A phenylalanine lay just beyond a run of aspartates and glutamates on one helix of our target, putting a greasy ring beside a strongly acidic surface. The target was a TetR regulatory protein from Parasphaerochaeta coccoides, and the binder was a nanobody. Every structure and binding effect you'll hear about was calculated on a computer, and none was measured.

The target sequence: MKIDKRITTTRESLKRSLLKIMREEPIFRIAVKDICKRANVSRGTFYLHYRSPYDLLEEIEDELFADIKAVVDKDLGPGPDMVRFFRDILKVLLKHQDTIIVNFSTHGHLRVQATISSLIHDRMVGIWRYEFPDVGFDLLEYAYAFCAGGALGIVNAWGRGGFVENPDDVARLILLLGGGIDTTFAHTKGNWNIRTLQQSEPFHEPQNSPA

The starting nanobody: QVQLVESGGGLVQAGGSLRLSCAASGRTRFIRSMGWFRQAQGKEREFVATIRLKVGITYYTNSVKGRFTISRDDATNTVYLQMNSLKPEDTAIYYCAAREPRRMYDYRIPEFYNYWGQGTQVTVSS

The predicted pose of the binder on its target:
Amino acid sequence: MKIDKRITTTRESLKRSLLKIMREEPIFRIAVKDICKRANVSRGTFYLHYRSPYDLLEEIEDELFADIKAVVDKDLGPGPDMVRFFRDILKVLLKHQDTIIVNFSTHGHLRVQATISSLIHDRMVGIWRYEFPDVGFDLLEYAYAFCAGGALGIVNAWGRGGFVENPDDVARLILLLGGGIDTTFAHTKGNWNIRTLQQSEPFHEPQNSPA
Amino acid sequence: QVQLVESGGGLVQAGGSLRLSCAASGRTRFIRSMGWFRQAQGKEREFVATIRLKVGITYYTNSVKGRFTISRDDATNTVYLQMNSLKPEDTAIYYCAAREPRRMYDYRIPEFYNYWGQGTQVTVSS
């Protein structure tokens, strides 16, 4: 029985063509005819698979998101190995580097970054709530935003440098820089949030105060 | 071009469960997300839950997290909302909605959904 490999090759050619054009043009300027011309595919064939360039882009992004979700489901259980988690995430980003490069070169698609964050947020904050039940929700949200923003910044720098460093080293760097968050949680009393920072005990000598 | 038919609504006691279904028909191959909104008497329609069909990523409004589960059956083009631990505050008409790809969207905003069902009543007695 013959397998029609043209269908698979056609979709991949369309995806590569869109991503290549998007390095130079914002998606709203890209017409179906431009994608088809680069991919050497008819417009009729495009419309068999996709309604618009946005439909094609959403499929490209969904492939990335599915791979991220699989890592989260696999690695972010109870007592997670965070080195493995970040390494596996970075390997997914390498697999999808053409998508990542496009997103970083155009001030980022906030939708892509927000979606990746949403895939990770509830699992990570849930782990923190279990490990540090006395830490207030506001602090956990700021800590997540800080760690996610920092990790994104490191990924951006890694990508602009051509993805030269191996994922293990980049994962360890993310964890090294973010590791102070757990220490902060361990030293925080009660429901600490940004409104109580001026009332909080700064880092001092071990507890000397009367109870 | 896309028709959404809800079912599974009804009357239930507080603490009970219901399962809503939404069957999609017509030109469904371009639908990227399906979800549920609800409208209580005298209130605006509000977001409840949505699922990105290809990848299974789900989003919930905060008041239903942990109690409601949205799921899909790709073979039947059907999306389900399993509603557990129901409260009187959950009483509303529940609408199924479907979204096609677009340049910008927010999954919480009704205006970004292209197709709507007629709604099914859920009533939770105290």

We count residues straight along each chain, without an antibody numbering scheme. That phenylalanine was the target's F65, and its acidic neighbours included D55, E58, E59 and D62. The nanobody began with several arginines and a lysine facing those acids. Each variant mutated the working design, the best one up to that point, and was compared with it.

## Variant 1: I57V+P101W

The predicted outcome of I57V+P101W was a large loss of binding. Originally, I57 in CDR2 rested against the target's F65 and L119, and P101 in CDR3 against its D55. The variant had no reliable pose. A shorter hydrophobic side chain or a bulky ring replacing a rigid proline could each have been responsible, and neither was kept.

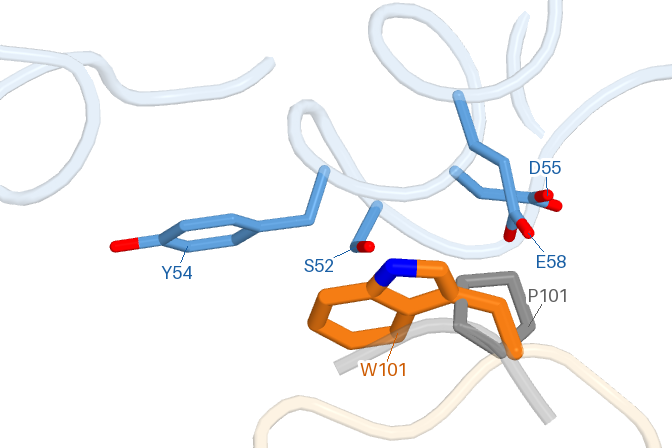
P101W near the target's S52, Y54, D55 and E58, with the old side chain gray, the new one orange and target residues blue. Throughout, dashed lines are the polar contacts of just the one model drawn; the text follows the consensus of the predictions, so the two can differ.

## Variant 2: F30S+R99I

The modelled affinity of F30S+R99I came out far behind the working design's. In CDR1, F30 had lain against the target's Y50 and R51, while R99 in CDR3 formed a salt bridge with its E58. The pair removed both a ring and a charge, and with no dependable pose we couldn't divide the blame.

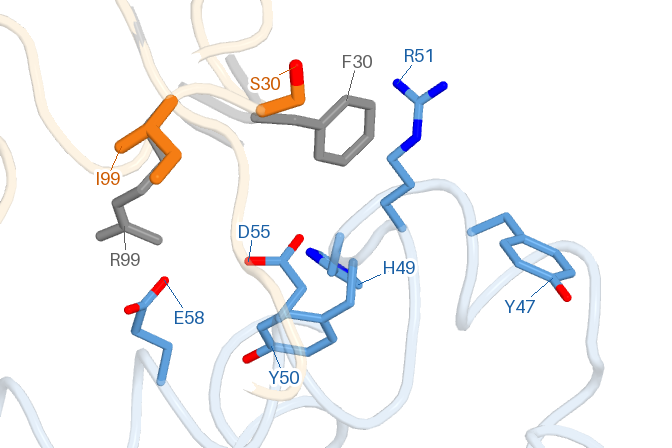
F30S+R99I laid onto the earlier design's pose, near the target's Y50, R51 and E58.

## Variant 3: R52H+Y105W

R52H+Y105W was judged much worse in predicted binding. R52 in CDR2 had bridged the target's E58 and D62 while leaning on F65, and Y105 in CDR3 had rested on the target's R111. No convincing complex emerged. Histidine is shorter than arginine and mostly uncharged, though the larger tryptophan may also have mattered.

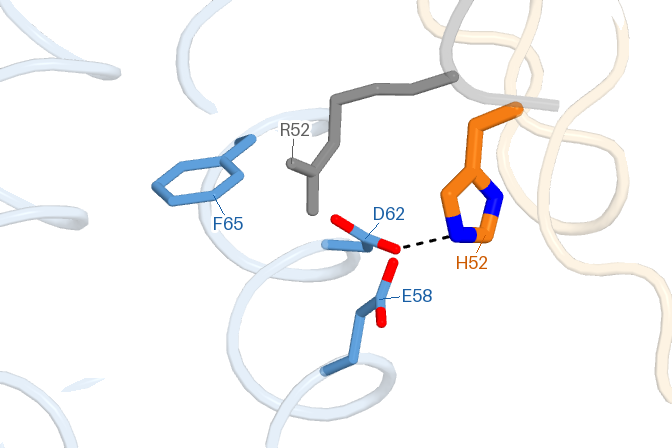
R52H beside the target's E58, D62 and F65.

## Variant 4: R52L

For R52L alone, we'd expect binding far weaker than the working design's. Again the model couldn't place the nanobody with confidence. Leucine could in principle pack against the target's F65, but it offers nothing to E58 or D62. The inference was that this position needed charge, reach or both.

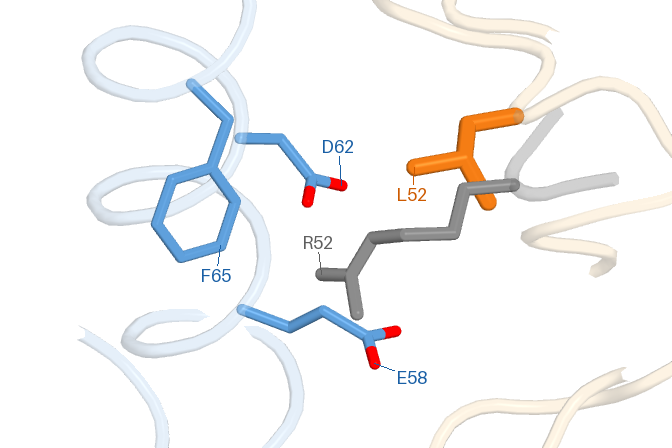
R52L among the target's E58, D62 and F65.

## Variant 5: R52N+P101L

R52N+P101L left the nanobody a much weaker binder in the prediction, with no trustworthy pose. Asparagine can hydrogen-bond, but it cannot reproduce arginine's salt bridges to the target's E58 and D62. Leucine also replaced the proline that sat on the target's D55, so the causes were entangled. We still held the starting design.

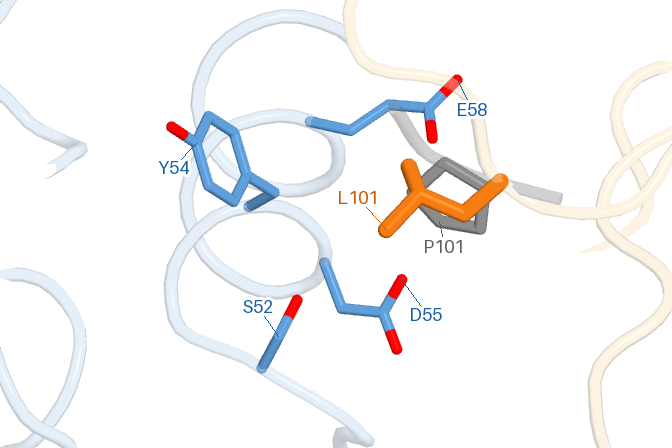
P101L near the target's S52, Y54, D55 and E58.

## Variant 6: F30L+Y59W

According to the model, F30L+Y59W probably left the nanobody binding about as tightly. L30 kept contact with the target's R51 but lost Y50. In CDR2, Y59 had only grazed the target's T115 and S118, whereas W59 packed on the first and hydrogen-bonded to the second.

Elsewhere, the binder's R52 gained a salt bridge to E61, but its E100 lost one to R51, and its R29 approached that same positive residue. Gains and losses may have cancelled, and the pair was set aside.

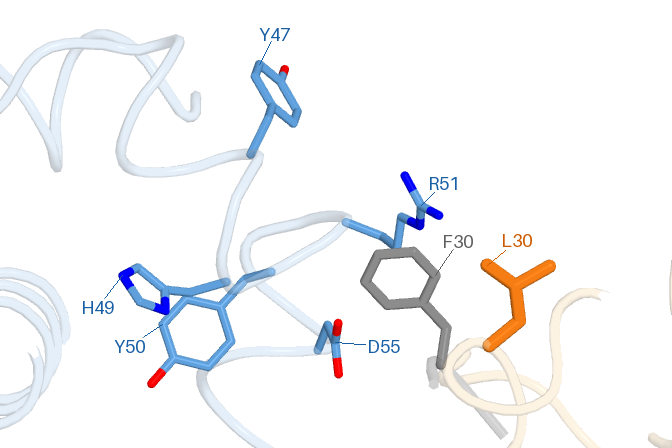
F30L beside the target's Y50 and R51.

## Variant 7: R103F

The computed outcome of R103F was a steep drop in binding. This CDR3 arginine had packed against the target's F28 and Y54, so you might think a ring would suit it. Yet no reliable pose was found. Perhaps arginine's flexibility or charge mattered in a way its contacts didn't show.

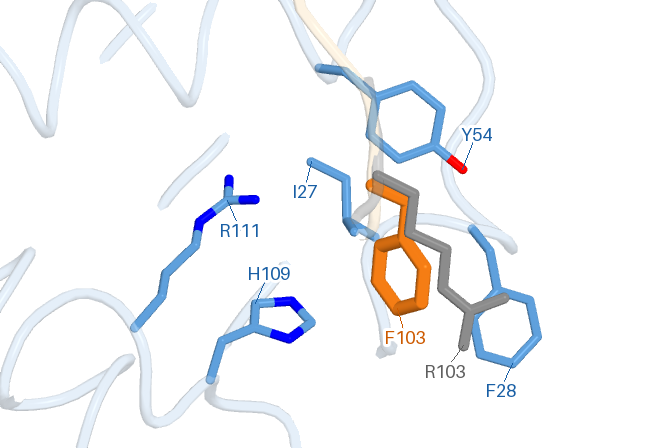
R103F near the target's I27, F28 and Y54.

## Variant 8: F30L+R103Y

The predicted affinity of F30L+R103Y fell far behind, again without a credible pose. The mutations altered the contacts with the target's Y50 and R51 at one site and its F28 and Y54 at the other. Since L30 had been tolerated alongside W59, suspicion fell on a second aromatic ring at 103, although this pair couldn't prove it.

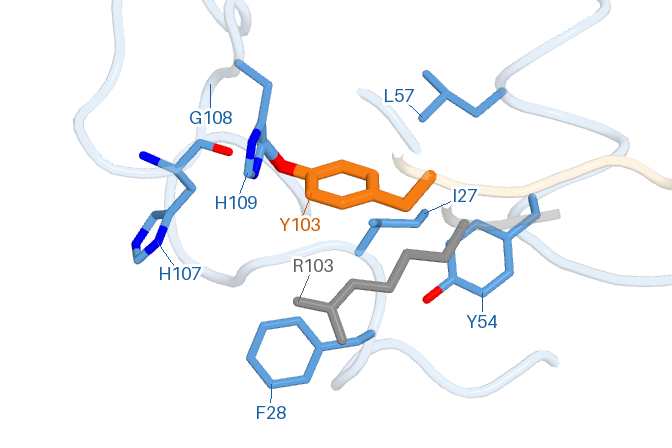
R103Y near the target's I27, F28 and Y54.

## Variant 9: Y59L

Y59L was judged better in predicted binding, and became the working design. Tyrosine had skimmed the target's T115 and S118, and leucine merely skimmed S118. The one new contact was elsewhere, between the binder's P101 and the target's E58. A smaller side chain may have let the nanobody settle differently, but the local contacts didn't explain the gain.

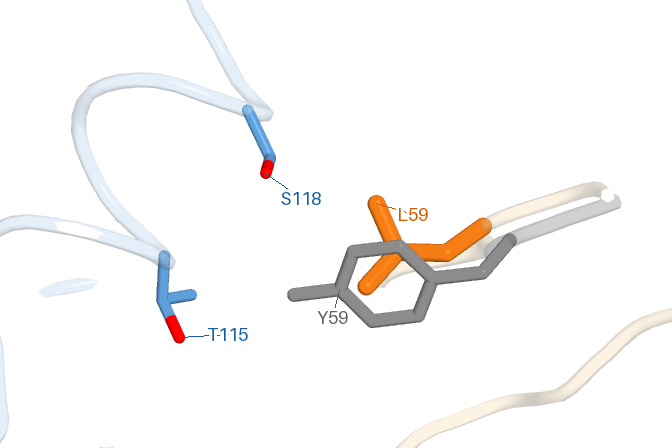
Y59L beside the target's T115 and S118.

## Variant 10: E100D+R102S

For E100D+R102S, both in CDR3, we'd expect stronger binding, and both were carried forward. The shorter D100 kept the salt bridge to the target's R51. R102 had made a backbone hydrogen bond to the target's E58, while S102 only brushed S52 and Y54.

Around them, the loop's contacts shifted. P101 traded packing on the target's E58 for a backbone hydrogen bond to S52, M104 settled on Y54, Y105 settled on E58, and R103 left F28. Better seating of the loop was a plausible cause, with neither mutation isolated.

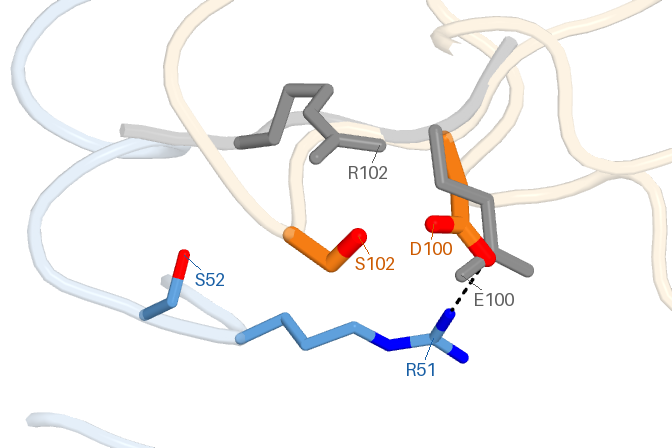
E100D+R102S near the target's R51 and S52, with the old binder laid onto the new pose.

## Variant 11: G56R+S102R

G56R+S102R left the nanobody an equally good binder by prediction, and wasn't adopted. Position 56 in CDR2 made no lasting contact as either glycine or arginine. At 102, serine's light touch gave way to packing against the target's R51, but that brought two positive charges together, possibly offsetting any benefit.

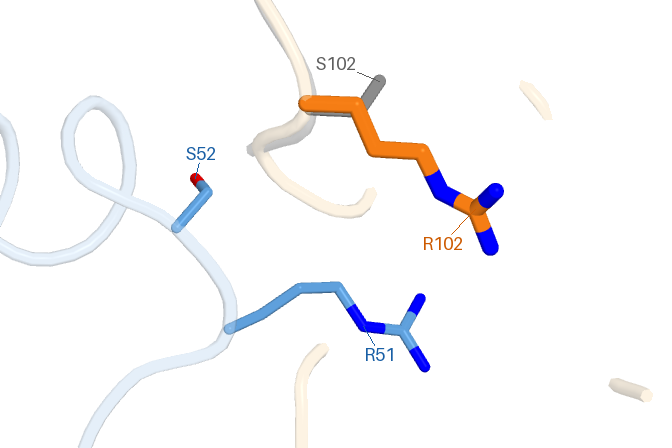
S102R beside the target's R51 and S52.

## Variant 12: S102G

S102G probably left the nanobody binding less tightly, the model suggested, so serine stayed. Glycine brushed the target's Y54 and E58, much as serine had brushed S52 and Y54. But look at its neighbours: P101 lost its hydrogen bond to the target's S52, M104 left Y54, and Y105 left E58. Glycine's backbone freedom may have loosened the loop.

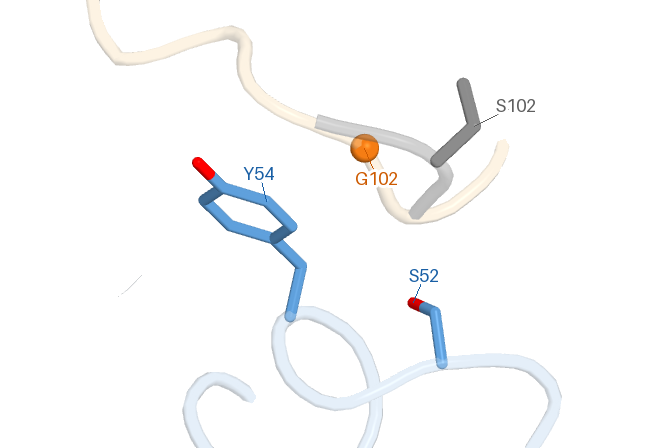
S102G near the target's S52 and Y54.

## Variant 13: I57Y

The predicted outcome of I57Y was a loss of binding. Isoleucine had touched the target's F65 and L119. Tyrosine kept F65, gave up L119, and both packed on and hydrogen-bonded to D62. Meanwhile the binder's R32 lost its salt bridge to D62, and its R52 left F65 while gaining a bridge to E58. The larger ring seemed to disturb its neighbours, and isoleucine stayed.

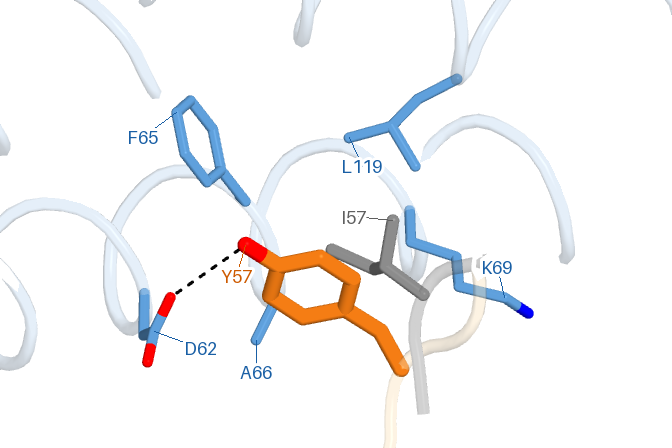
I57Y among the target's D62, F65 and L119.

## Variant 14: F30Y+I57T

The computed affinity of F30Y+I57T came out behind. Y30 rested on the target's R51 just as F30 had, while the smaller, more polar T57 kept L119 but lost F65.

The binder's R52 gained links to the target's E58 backbone and E61, but its R29 lost a hydrogen bond to L48, R32 a salt bridge to E59, and Y105 its packing on E58. Poorer coverage of F65 may have contributed, though the mutations weren't separated. Neither was kept.

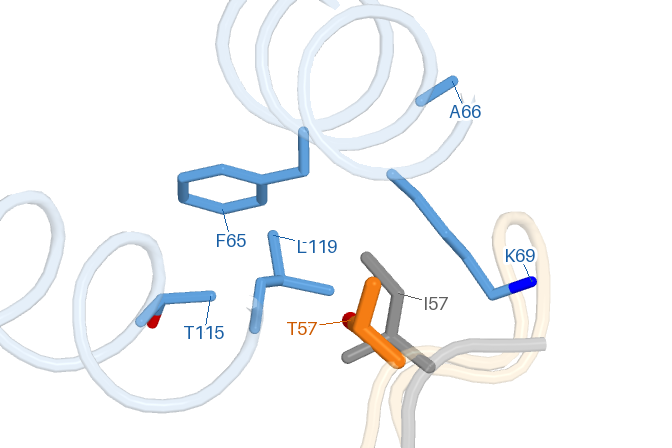
I57T near the target's F65, A66 and L119.

## Variant 15: K54R

K54R was judged better in modelled binding, and entered the working design. This CDR2 lysine had formed a salt bridge with the target's E59. Arginine bridged D55, E59 and D62, packed along E59, and hydrogen-bonded to the D55 backbone. Its broad guanidinium group likely suited such clustered acids.

The binder's R32 gave up E59 and D62 but found the backbone of the target's H49, and F30 regained Y50.

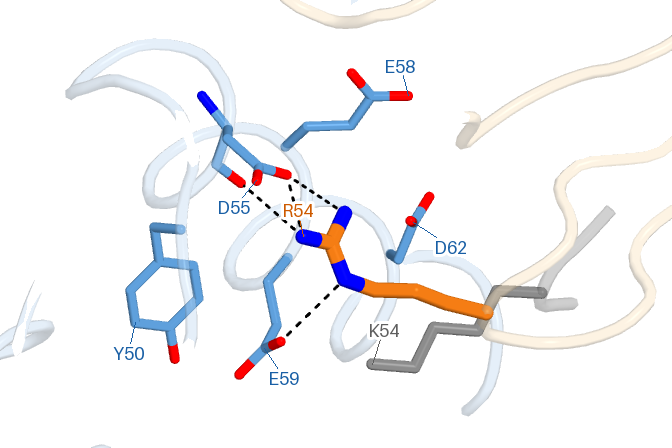
K54R facing the target's D55, E59 and D62.

## Variant 16: R52K+S102T

For R52K+S102T, we'd expect stronger binding, and both were kept. K52 lost arginine's bridge to the target's E58 but retained D62 and F65. Unlike histidine, leucine and asparagine, it preserved a long chain with a positive tip.

T102 lightly touched the target's R51 as well as S52 and Y54, while the binder's L59 now packed on T115 and its P101 on R51. Branched threonine may have steadied the loop, but the credit belonged to the pair.

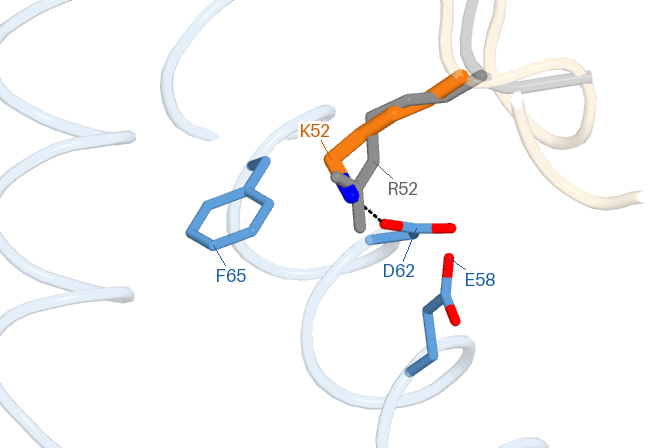
R52K beside the target's E58, D62 and F65.

## Variant 17: R103F

R103F, tried on this newer background, left the nanobody a far weaker binder in the calculation, and was dropped. By now R103 only glanced off the target's Y54, yet replacing it again left no dependable pose. Its direct contacts couldn't account for that sensitivity.

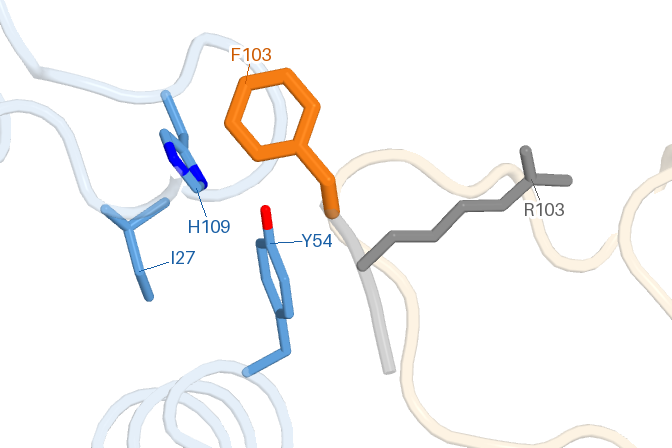
R103F near the target's I27, Y54 and H109.

## Variant 18: R54K+I57G

R54K+I57G probably left the nanobody binding much less tightly, as modelled, and was discarded. R54 had bridged the target's D55, E59 and D62, whereas lysine scarcely reached the last two. I57 had covered the target's F65 and A66, whereas glycine only grazed S118 and L119.

The binder's R32 moved from the target's H49 to E58, E59 and D62, while L59 came off T115 and P101 off R51. The charged and hydrophobic contacts thinned together, so both mutations plausibly contributed.

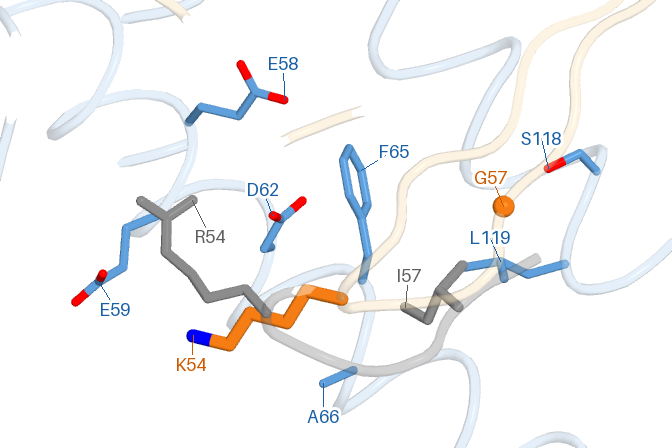
R54K+I57G near the target's E59, D62, F65, A66, S118 and L119.

## What the target wanted

The best design was variant 16, carrying R52K+K54R+Y59L+E100D+R102T. Its interface was modelled with confidence, and its predicted binding was far better than the start's.

Its sequence: QVQLVESGGGLVQAGGSLRLSCAASGRTRFIRSMGWFRQAQGKEREFVATIKLRVGITLYTNSVKGRFTISRDDATNTVYLQMNSLKPEDTAIYYCAARDPTRMYDYRIPEFYNYWGQGTQVTVSS

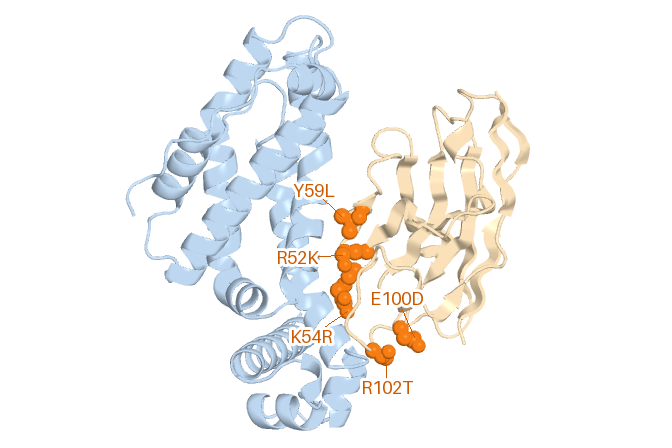
The final complex, with the target pale blue, the binder pale orange and side chains that differ from the start as orange spheres.

So what did the predictions favor? First, long, positive side chains facing the acidic helix. Arginine at binder position 54 reached the target's D55, E59 and D62, lysine or arginine at 52 spanned D62 and F65, and R32 and R99 paired with D55 and E58. In the framework, the binder's K65 met the target's D122.

Second, they favored moderately sized hydrophobic residues alongside those charges: isoleucine at 57 on the target's F65 and A66, and leucine at 59 by T115. The binder's F30 covered Y50 and R51.

Third, they favored a well-seated CDR3, with aspartate at 100 facing the target's R51, proline at 101, and threonine or serine at 102, leaving M104 on the target's I27 and Y54, and Y105 on E58. Several of those choices were only tested in pairs.

The predictions argued against shorter, uncharged residues at 52, tyrosine at 57, glycine at 102, and phenylalanine or tyrosine at 103. Every variant that shrank I57 also fared worse, though always with a second mutation. And positions 102 and 103 suggested a final caution: a residue with hardly any target contact could still matter greatly.